An arginine on one of the target's helices lay at the centre of the binding site, contacted by both chains of an antibody Fv. The target was a heavy-metal-associated domain-containing protein from Prolixibacteraceae, or possibly one domain of it.

Target sequence: MERVVLKTDLSCPHCIKKVEPILKSEKGVIDYSIDLNHPEKRITISSEEININNLIANIERVGYKAERV

Starting Fv: VH: QVQLVQSGAEVKKPGASVKVSCKASGYTFTSYNINWVRQATGQGLEWMGWINPDSGRTGYAQKFQGRVTMTRNTSISTAYMELSSLRSEDTAVYYCARGPGPHSADALGYWGQGTTVTVSS VL: QSVLTQPPSVSAAPGQKVTISCSGSSSNLEFFGVSWYQQLPGTAPKLLIYDDDDRPSGIPDRFSGSKSGTSATLGITGLQTGDEADYYCGTFFHSGTATWVFGGGTKLTVL

A model of the two together, with the target as the first chain:
């Protein structure tokens, strides 16, 4: 079990609806939380054998930016 | 006003390449993906791929993998789609479309006027 | 071949209602928002509906959308001759890499 933190440009609850299908279906994502109150709009991920670059690419394709902290 | 203005019509021979441009205005170019979609006469819409203008990251439909290259020049807010090894079946109208991006729907909300590409011998 | 299935054509008289279906799967319509596009003859497509049932500014409320499971529907009431066009559904598709897909399109004839 590995913890990954992404900073993002998510800005609102509607934005969460767009990224959640990616997070729920991405291989290696066990659980996640999104903190829109943090200045960096963080996604914290509990993971097992995750391809972080693939996750970031899929987040970009649905319209958002993400970078590993 | 959001606008996507595409380059003019092209006539090509089989085996050649074509590069279509899409100049964006009225919004922050790097905040939204640009999609490329084509349509042969009397046929449906066929998604070709997209580019994130900020990162330069692309994704292509399997059918076009290896023949298509999507690029951009952020300093002039312009996206490009280049299709190589042209065949007569590539005759179509080629569209660019904006989306998605932050605060944007899961949708292609704004479209260019289209660029007709004719491939004939 | 489209992964989203639409009927090839529908027709109705002015003032009537039609529905256009879009059938998908758990890899697309179940998880992602559907959008609908109108293409008038000789023009670029135009967004009618996004996120299953939302209308962009300027689209009249006689256009409506719905989605249940892996099936989506565009409804058009009060048909006008100017509604004669091709209609497409579109959505994301995720099977390792997120991509976009369109339905095959539906030609609406207003008789």
């Amino acid at each position: 079990m590995e913890r990954v933190v992404l900073k993002t440009d998510l800005s609102c609850p509607h934005c969460i609806k767009k990224v959640e299908p990616i997070l729920k279906s991405e291989k290696g994502v066990i659980d996640y939380s999104i903190d829109l109150n943090h200045p960096e709009k963080r996604i914290t991920i509990s993971s097992e054998e995750i391809n972080i670059n693939n996750l970031i690419a899929n987040i970009e394709r649905v319209g958002y930016k993400a970078e590993r902290v | 006003q959001v606008q996507l203005v595409q380059s003019g019509a092209e006539v090509k021979k089989p085996g050649a390449s074509v590069k279509v441009s899409c100049k964006a205005s009225g919004y922050t170019f790097t905040s939204y993906n640009i999609n490329w979609v084509r349509q042969a006469t009397g046929q449906g819409l066929e998604w070709m791929g997209w580019i994130n203008p900020d990162s330069g990251r692309t994704g292509y439909a399997q059918k076009f993998q290896g023949r298509v290259t999507m690029t951009r020049n952020t300093s002039i807010s312009t996206a490009y789609m280049e299709l190589s090894s042209l065949r007569s079946e590539d005759t179509a109208v080629y569209y660019c479309a904006r989306g998605p991006g932050p605060h944007s729907a899961d949708a292609l909300g704004y479209w260019g006027q289209g660029t007709t590409v004719t491939v004939s011998s | 071949q489209s992964v989203l299935t639409q009927p090839p054509s529908v027709s109705a008289a002015p003032g009537q209602k039609v529905t256009i279906s879009c059938s998908g799967s758990s890899s697309n319509l179940e998880f992602f928002g559907v959008s609908w596009y109108q293409q008038l003859p000789g023009t670029a497509p135009k967004l009618l509906i996004y996120d299953d049932d939302d209308r962009p500014s300027g689209i009249p409320d006689r256009f409506s959308g719905s989605k249940s499971g892996t099936s989506a529907t565009l409804g058009i009431t009060g048909l006008q001759t100017g509604d004669e066009a091709d209609y497409y559904c579109g959505t994301f598709f995720h099977s390792g890499t997120a991509t976009w897909v369109f339905g095959g399109g539906t030609k609406l004839t207003v008789l």

All structures and changes in binding were computed, and none was measured in the laboratory. Numbering is sequential along each chain rather than by an antibody scheme, and antibody residues are marked heavy-chain or light-chain.

## Light-chain F92W

The first variant enlarged light-chain Phe92 in CDR-L3, which rested against target Arg61 and Val62. Introducing F92W brought a steep decline in predicted binding. The complex could not be modelled with confidence, so crowding by the larger ring was only a possible explanation. The starting Fv remained the parent sequence.

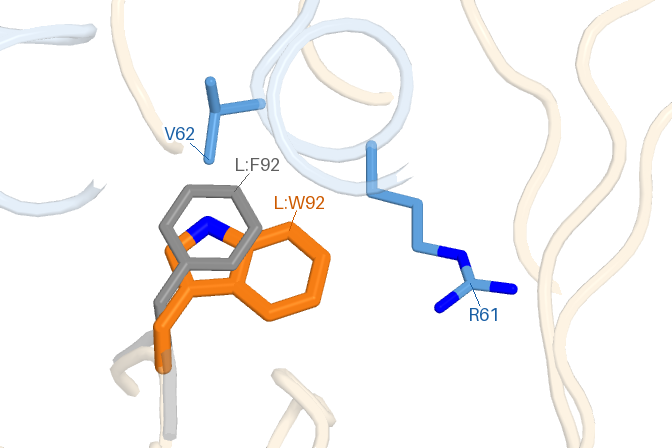
Light-chain F92W is overlaid on the parent's pose beside target Arg61 and Val62, with the old side chain gray, the new one orange and target residues blue. Each close-up shows one of several predicted models, with close polar atoms joined by dashes; the description keeps to bonds found in a majority of the models.

## Light-chain H94L

Light-chain His94 in CDR-L3 touched target Ile22 and hydrogen-bonded to Glu26 and Asn58. In the calculations, H94L appeared to boost binding, and it entered the parent sequence. Leucine gave up both hydrogen bonds and lay against target Pro21 and Ile22, while light-chain Thr97 reached target Arg61 and light-chain Phe32 lost target Ile22. This nonpolar patch of helix probably suited a medium-sized aliphatic side chain better than a polar ring.

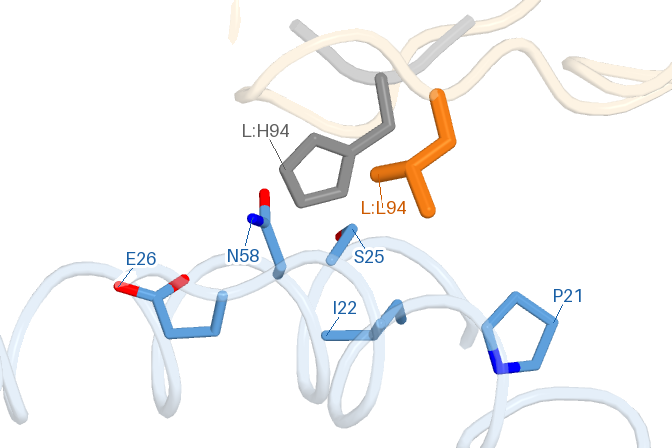
Light-chain H94L is shown with target Pro21, Ile22, Glu26 and Asn58.

## Heavy-chain N33D + light-chain G96T

Heavy-chain Asn33 in CDR-H1 hydrogen-bonded to the backbone of target Glu60 and Arg61, and the backbone of light-chain Gly96 in CDR-L3 bonded to target Asn54 and Asn58. Relative to the parent sequence, N33D + G96T made a far poorer predicted binder and was dropped. Threonine kept its backbone bonds, but aspartate only grazed Arg61, and heavy-chain Ser55, Arg57 and Pro100 each lost a contact. A carboxylate cannot donate hydrogen bonds to backbone carbonyls, which may explain the decline, although neither mutation was tested alone.

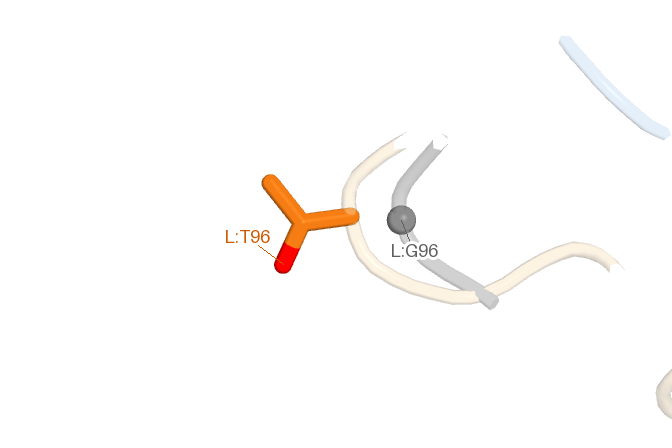
Light-chain G96T is shown, with no target residue near enough to be drawn.

## Heavy-chain N33D + light-chain L94W

This variant paired the same change at the backbone-binding heavy-chain Asn33 with tryptophan in place of light-chain Leu94, which contacted target Pro21 and Ile22. The model indicated that N33D + L94W greatly weakened the interface, and the pair was rejected. No reliable binding geometry emerged. The added charge, the added bulk or both could have been responsible.

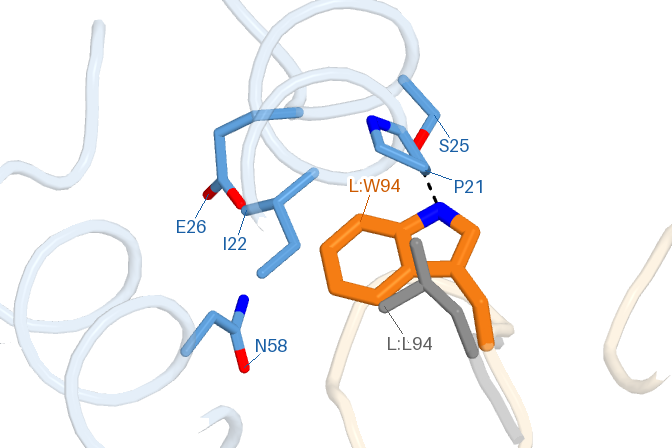
Light-chain L94W is shown with target Pro21, Ile22, Glu26 and Asn58.

## Heavy-chain A105M

Heavy-chain Ala105 in CDR-H3 made only glancing contact with target Lys18. Were the Fv to take on A105M, the prediction ran, it would lose some binding, so alanine stayed. Methionine found no consistent partner on the target, and the contacts did not explain the loss.

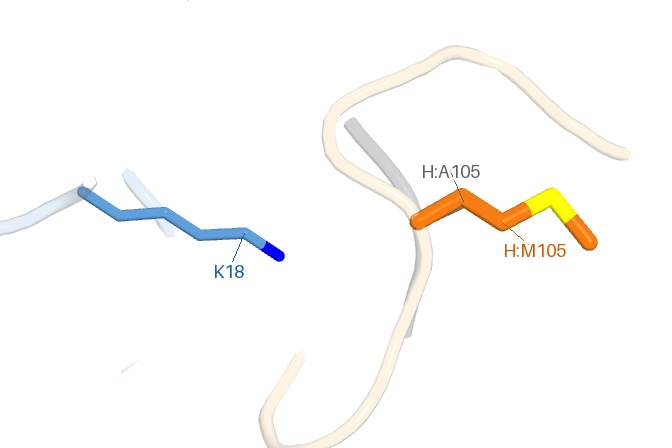
Heavy-chain A105M is shown beside target Lys18.

## Light-chain T99G

Light-chain Thr99 in CDR-L3 had no persistent contact with the target. For T99G, the model expected binding to fall sharply, and threonine was retained. The variant could not be placed confidently on the target. Because glycine adds backbone freedom, the mutation may have loosened a loop that presented several contact residues.

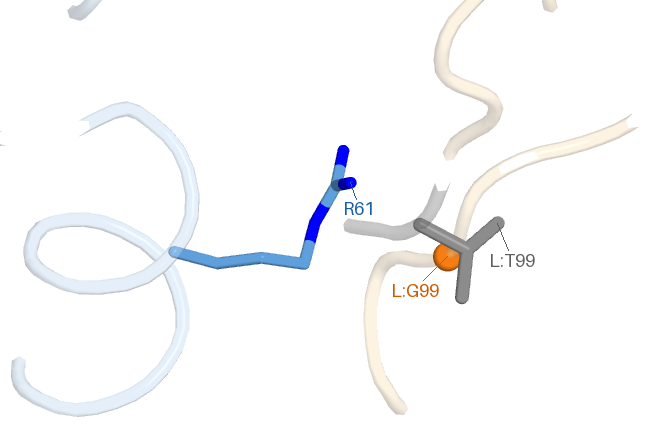
Light-chain T99G is shown with target Arg61.

## Heavy-chain D106Y

Heavy-chain Asp106 in CDR-H3 lay against target Lys18 and formed a salt bridge with it. Introducing D106Y produced a decline in computed binding, leaving the parent sequence unchanged. Tyrosine touched target Lys18 and Val62 and hydrogen-bonded to the lysine's backbone. Nearby contacts shifted, with gains at heavy-chain His103 and light-chain Asp51 and losses at heavy-chain Asn33, Pro100 and Ser104. The new contacts apparently did not make up for the original charge pair and loop arrangement.

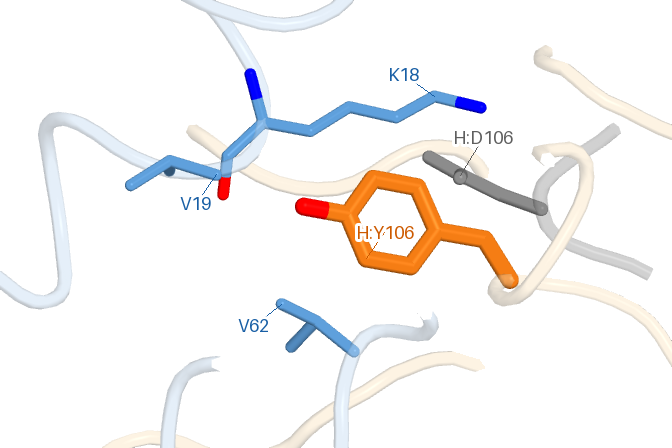
Heavy-chain D106Y is shown with target Lys18, Val19 and Val62.

## Light-chain A98V

Light-chain Ala98 in CDR-L3 sat against target Asn58 and Arg61, its backbone hydrogen-bonded to Asn58. As modelled, A98V appeared to improve binding, and it was carried forward. Valine preserved those contacts and also reached target Ile22, although light-chain Thr97 lost its packing against target Arg61. The two extra methyl groups probably filled space between the target's helices without disturbing the backbone bond.

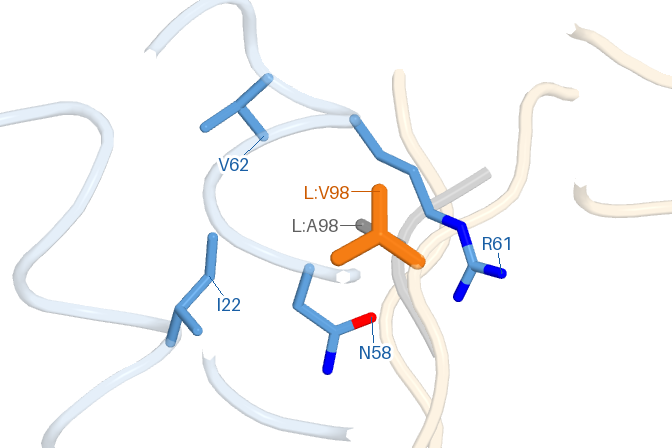
Light-chain A98V is shown with target Ile22, Asn58, Arg61 and Val62.

## Heavy-chain R57Q + H103D

Heavy-chain Arg57 in CDR-H2 lay across target Ala57 and Glu60 and formed a salt bridge with the latter, while heavy-chain His103 in CDR-H3 brushed target Ser11. Compared with the parent sequence, R57Q + H103D gave a poorer binder in the prediction and was set aside. Glutamine kept only the Ala57 contact, and aspartate made no lasting one. The missing salt bridge was a plausible cause, but the two mutations were not separated.

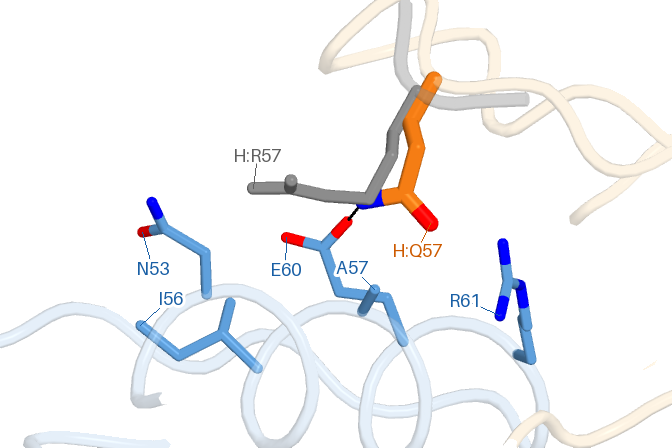
Heavy-chain R57Q is shown with target Ala57, Glu60 and neighbouring residues.

## Light-chain F31L + G33D

In CDR-L1, light-chain Phe31 touched target Pro21, whereas light-chain Gly33 had no regular partner. According to the model, F31L + G33D strengthened the interface, and both mutations joined the parent sequence. Leucine maintained the Pro21 contact, and aspartate added a hydrogen bond to target His14 and a salt bridge to Lys17. An acidic group likely complemented this basic stretch of helix, though the gain could be assigned only to the pair.

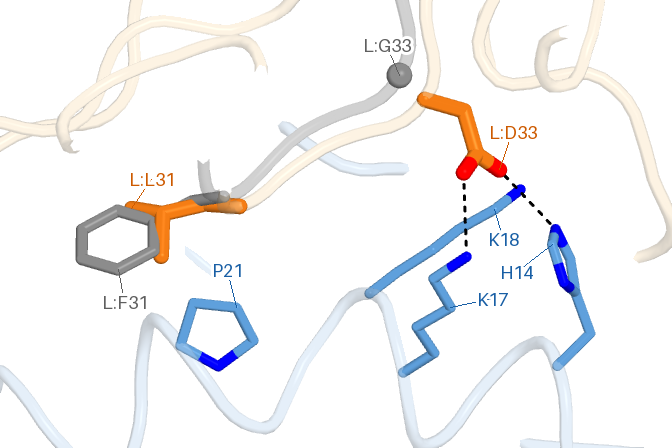
Light-chain F31L + G33D is shown with target His14, Lys17, Lys18 and Pro21.

## Light-chain F92E + T97E

Light-chain Phe92 now rested on target Val62, and light-chain Thr97 skimmed target Asn54, Asn58 and Arg61. If the Fv took on F92E + T97E, the expected result was a loss of binding, so neither was kept. Light-chain Glu92 still touched Val62, and light-chain Glu97 formed a salt bridge with Arg61. Heavy-chain Thr30 gained a bond to target Lys65, while heavy-chain Asp106 lost its packing against target Lys18. The cost of placing a charge against valine may have outweighed the gains.

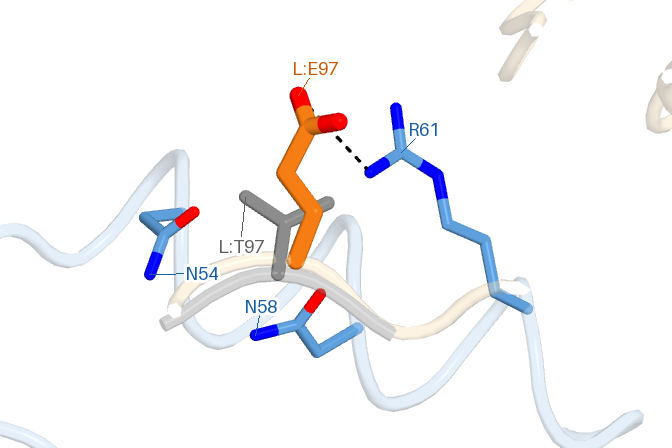
Light-chain T97E is shown with target Asn54, Asn58 and Arg61.

## Light-chain V98P

Light-chain Val98 contacted target Ile22, Asn58 and Arg61 and bonded to Asn58 through its backbone. For V98P, binding was predicted to fall, and valine remained. Proline kept the packing and added target Val62, but the backbone bond disappeared, as did those from light-chain Gly96 to target Asn54 and Asn58. Proline lacks an amide hydrogen and constrains the loop, which probably broke this network.

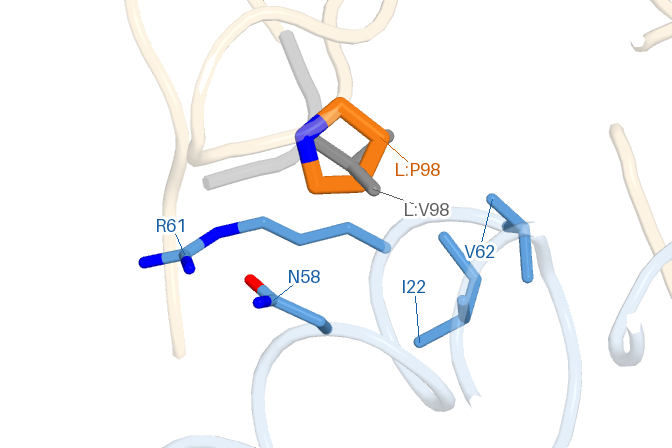
Light-chain V98P is shown with target Ile22, Asn58, Arg61 and Val62.

## Heavy-chain N52F + P102N

Heavy-chain Asn52 in CDR-H2 hydrogen-bonded to target Glu60, and heavy-chain Pro102 in CDR-H3 leaned on target Tyr64. Introducing N52F + P102N gave no appreciable shift in predicted binding, and the parent sequence stood. Phenylalanine lay against target Glu60 and Lys65, while the new asparagine kept the Tyr64 contact and hydrogen-bonded to target Asp9, Ser11 and Gly63. Losses elsewhere, including the salt bridge from heavy-chain Asp54 to target Lys65, may have cancelled these gains.

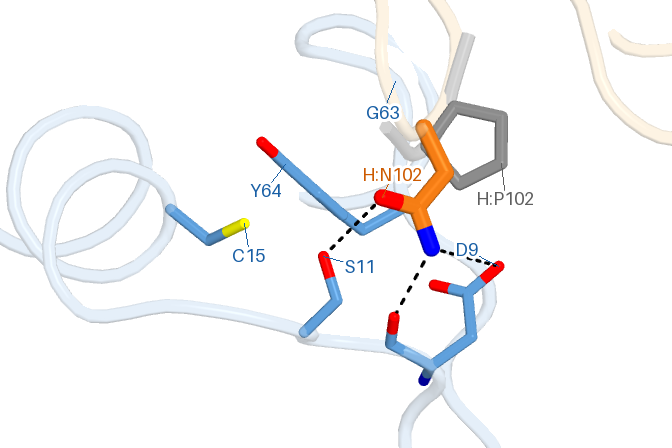
Heavy-chain P102N is shown with target Asp9, Ser11, Gly63 and Tyr64.

## Heavy-chain S55K

Heavy-chain Ser55 in CDR-H2 also hydrogen-bonded to target Glu60. In the calculations, S55K appeared neutral, and it was not adopted. Lysine lay along Glu60, formed a salt bridge with it and bonded to the backbone of target Ala66. With heavy-chain Arg57 already paired to that glutamate, a second positive charge perhaps added little.

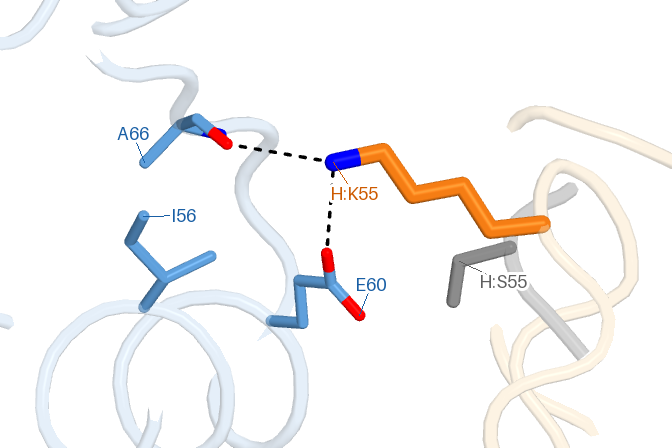
Heavy-chain S55K is shown with target Ile56, Glu60 and Ala66.

## Heavy-chain D54E

Heavy-chain Asp54 in CDR-H2 met target Lys65 through packing and a salt bridge. Relative to the parent sequence, D54E made a roughly equivalent predicted binder, so aspartate stayed. Glutamate reproduced both contacts, suggesting that the flexible lysine accommodated either length of acid.

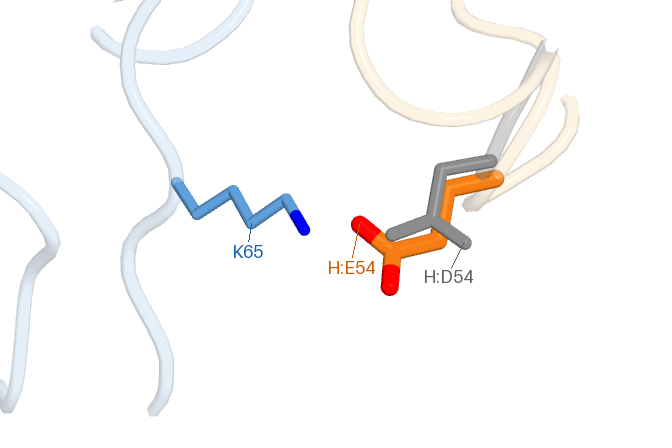
Heavy-chain D54E is shown beside target Lys65.

## Light-chain D33I

Light-chain Asp33 held a hydrogen bond to target His14 and a salt bridge to Lys17. The model indicated that D33I weakened the interface, and it was rejected. Isoleucine lost both interactions and settled against target Lys18, which heavy-chain Asp106 no longer packed against. This supported a preference for an acidic over a hydrophobic side chain here.

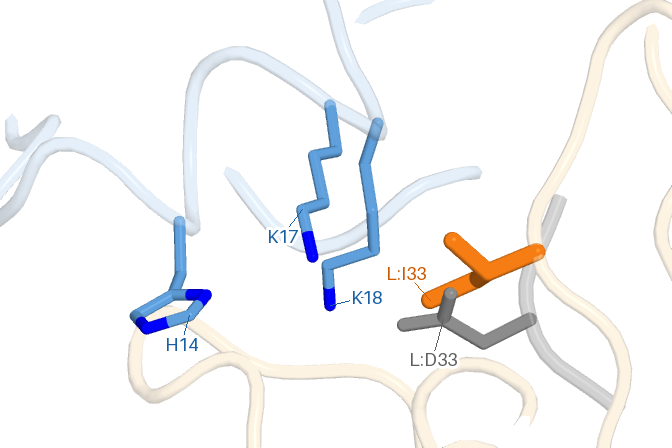
Light-chain D33I is shown with target His14, Lys17 and Lys18.

## The best design and the target's preferences

The best design carried light-chain F31L + G33D + H94L + A98V with an unchanged heavy chain. It was predicted to bind far better than the starting Fv, through a confidently modelled interface.

Final Fv: VH: QVQLVQSGAEVKKPGASVKVSCKASGYTFTSYNINWVRQATGQGLEWMGWINPDSGRTGYAQKFQGRVTMTRNTSISTAYMELSSLRSEDTAVYYCARGPGPHSADALGYWGQGTTVTVSS VL: QSVLTQPPSVSAAPGQKVTISCSGSSSNLELFDVSWYQQLPGTAPKLLIYDDDDRPSGIPDRFSGSKSGTSATLGITGLQTGDEADYYCGTFFLSGTVTWVFGGGTKLTVL

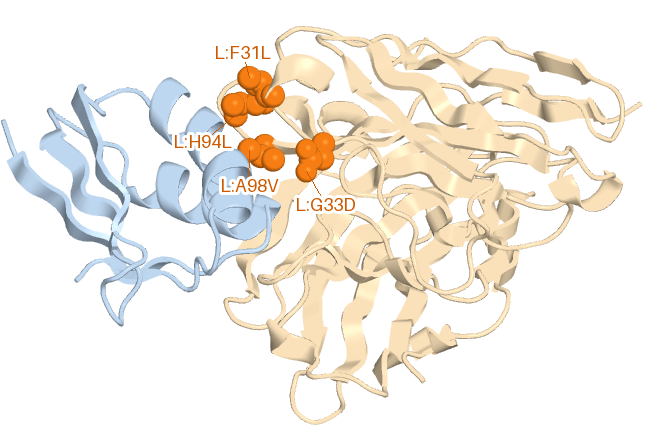
The whole final complex is shown with the target pale blue, the Fv pale orange and the side chains that differ from the start as orange spheres.

On the light chain, the predictions favored medium-sized aliphatic residues at positions 94 and 98 against target Pro21 and Ile22, phenylalanine at 92 against target Val62, and aspartate at 33, alongside leucine at 31, facing target His14 and Lys17. They also favored a CDR-L3 backbone able to hydrogen-bond to target Asn54 and Asn58.

On the heavy chain, they favored keeping Asp106 beside target Lys18 and, on the weaker evidence of paired mutations, Asn33 and Arg57 at target Glu60. Heavy-chain Trp50 contacted the central Arg61 but was never varied. Heavy-chain position 54 accepted either acid, and 55 accepted serine or lysine.

The predictions argued against tryptophan at light-chain 92, proline at 98, glycine at 99 and isoleucine at 33, and against methionine at heavy-chain 105 and tyrosine at 106. Acids at heavy-chain 33 and light-chain 92, and tryptophan at light-chain 94, were also suspect, though each was seen only in combination.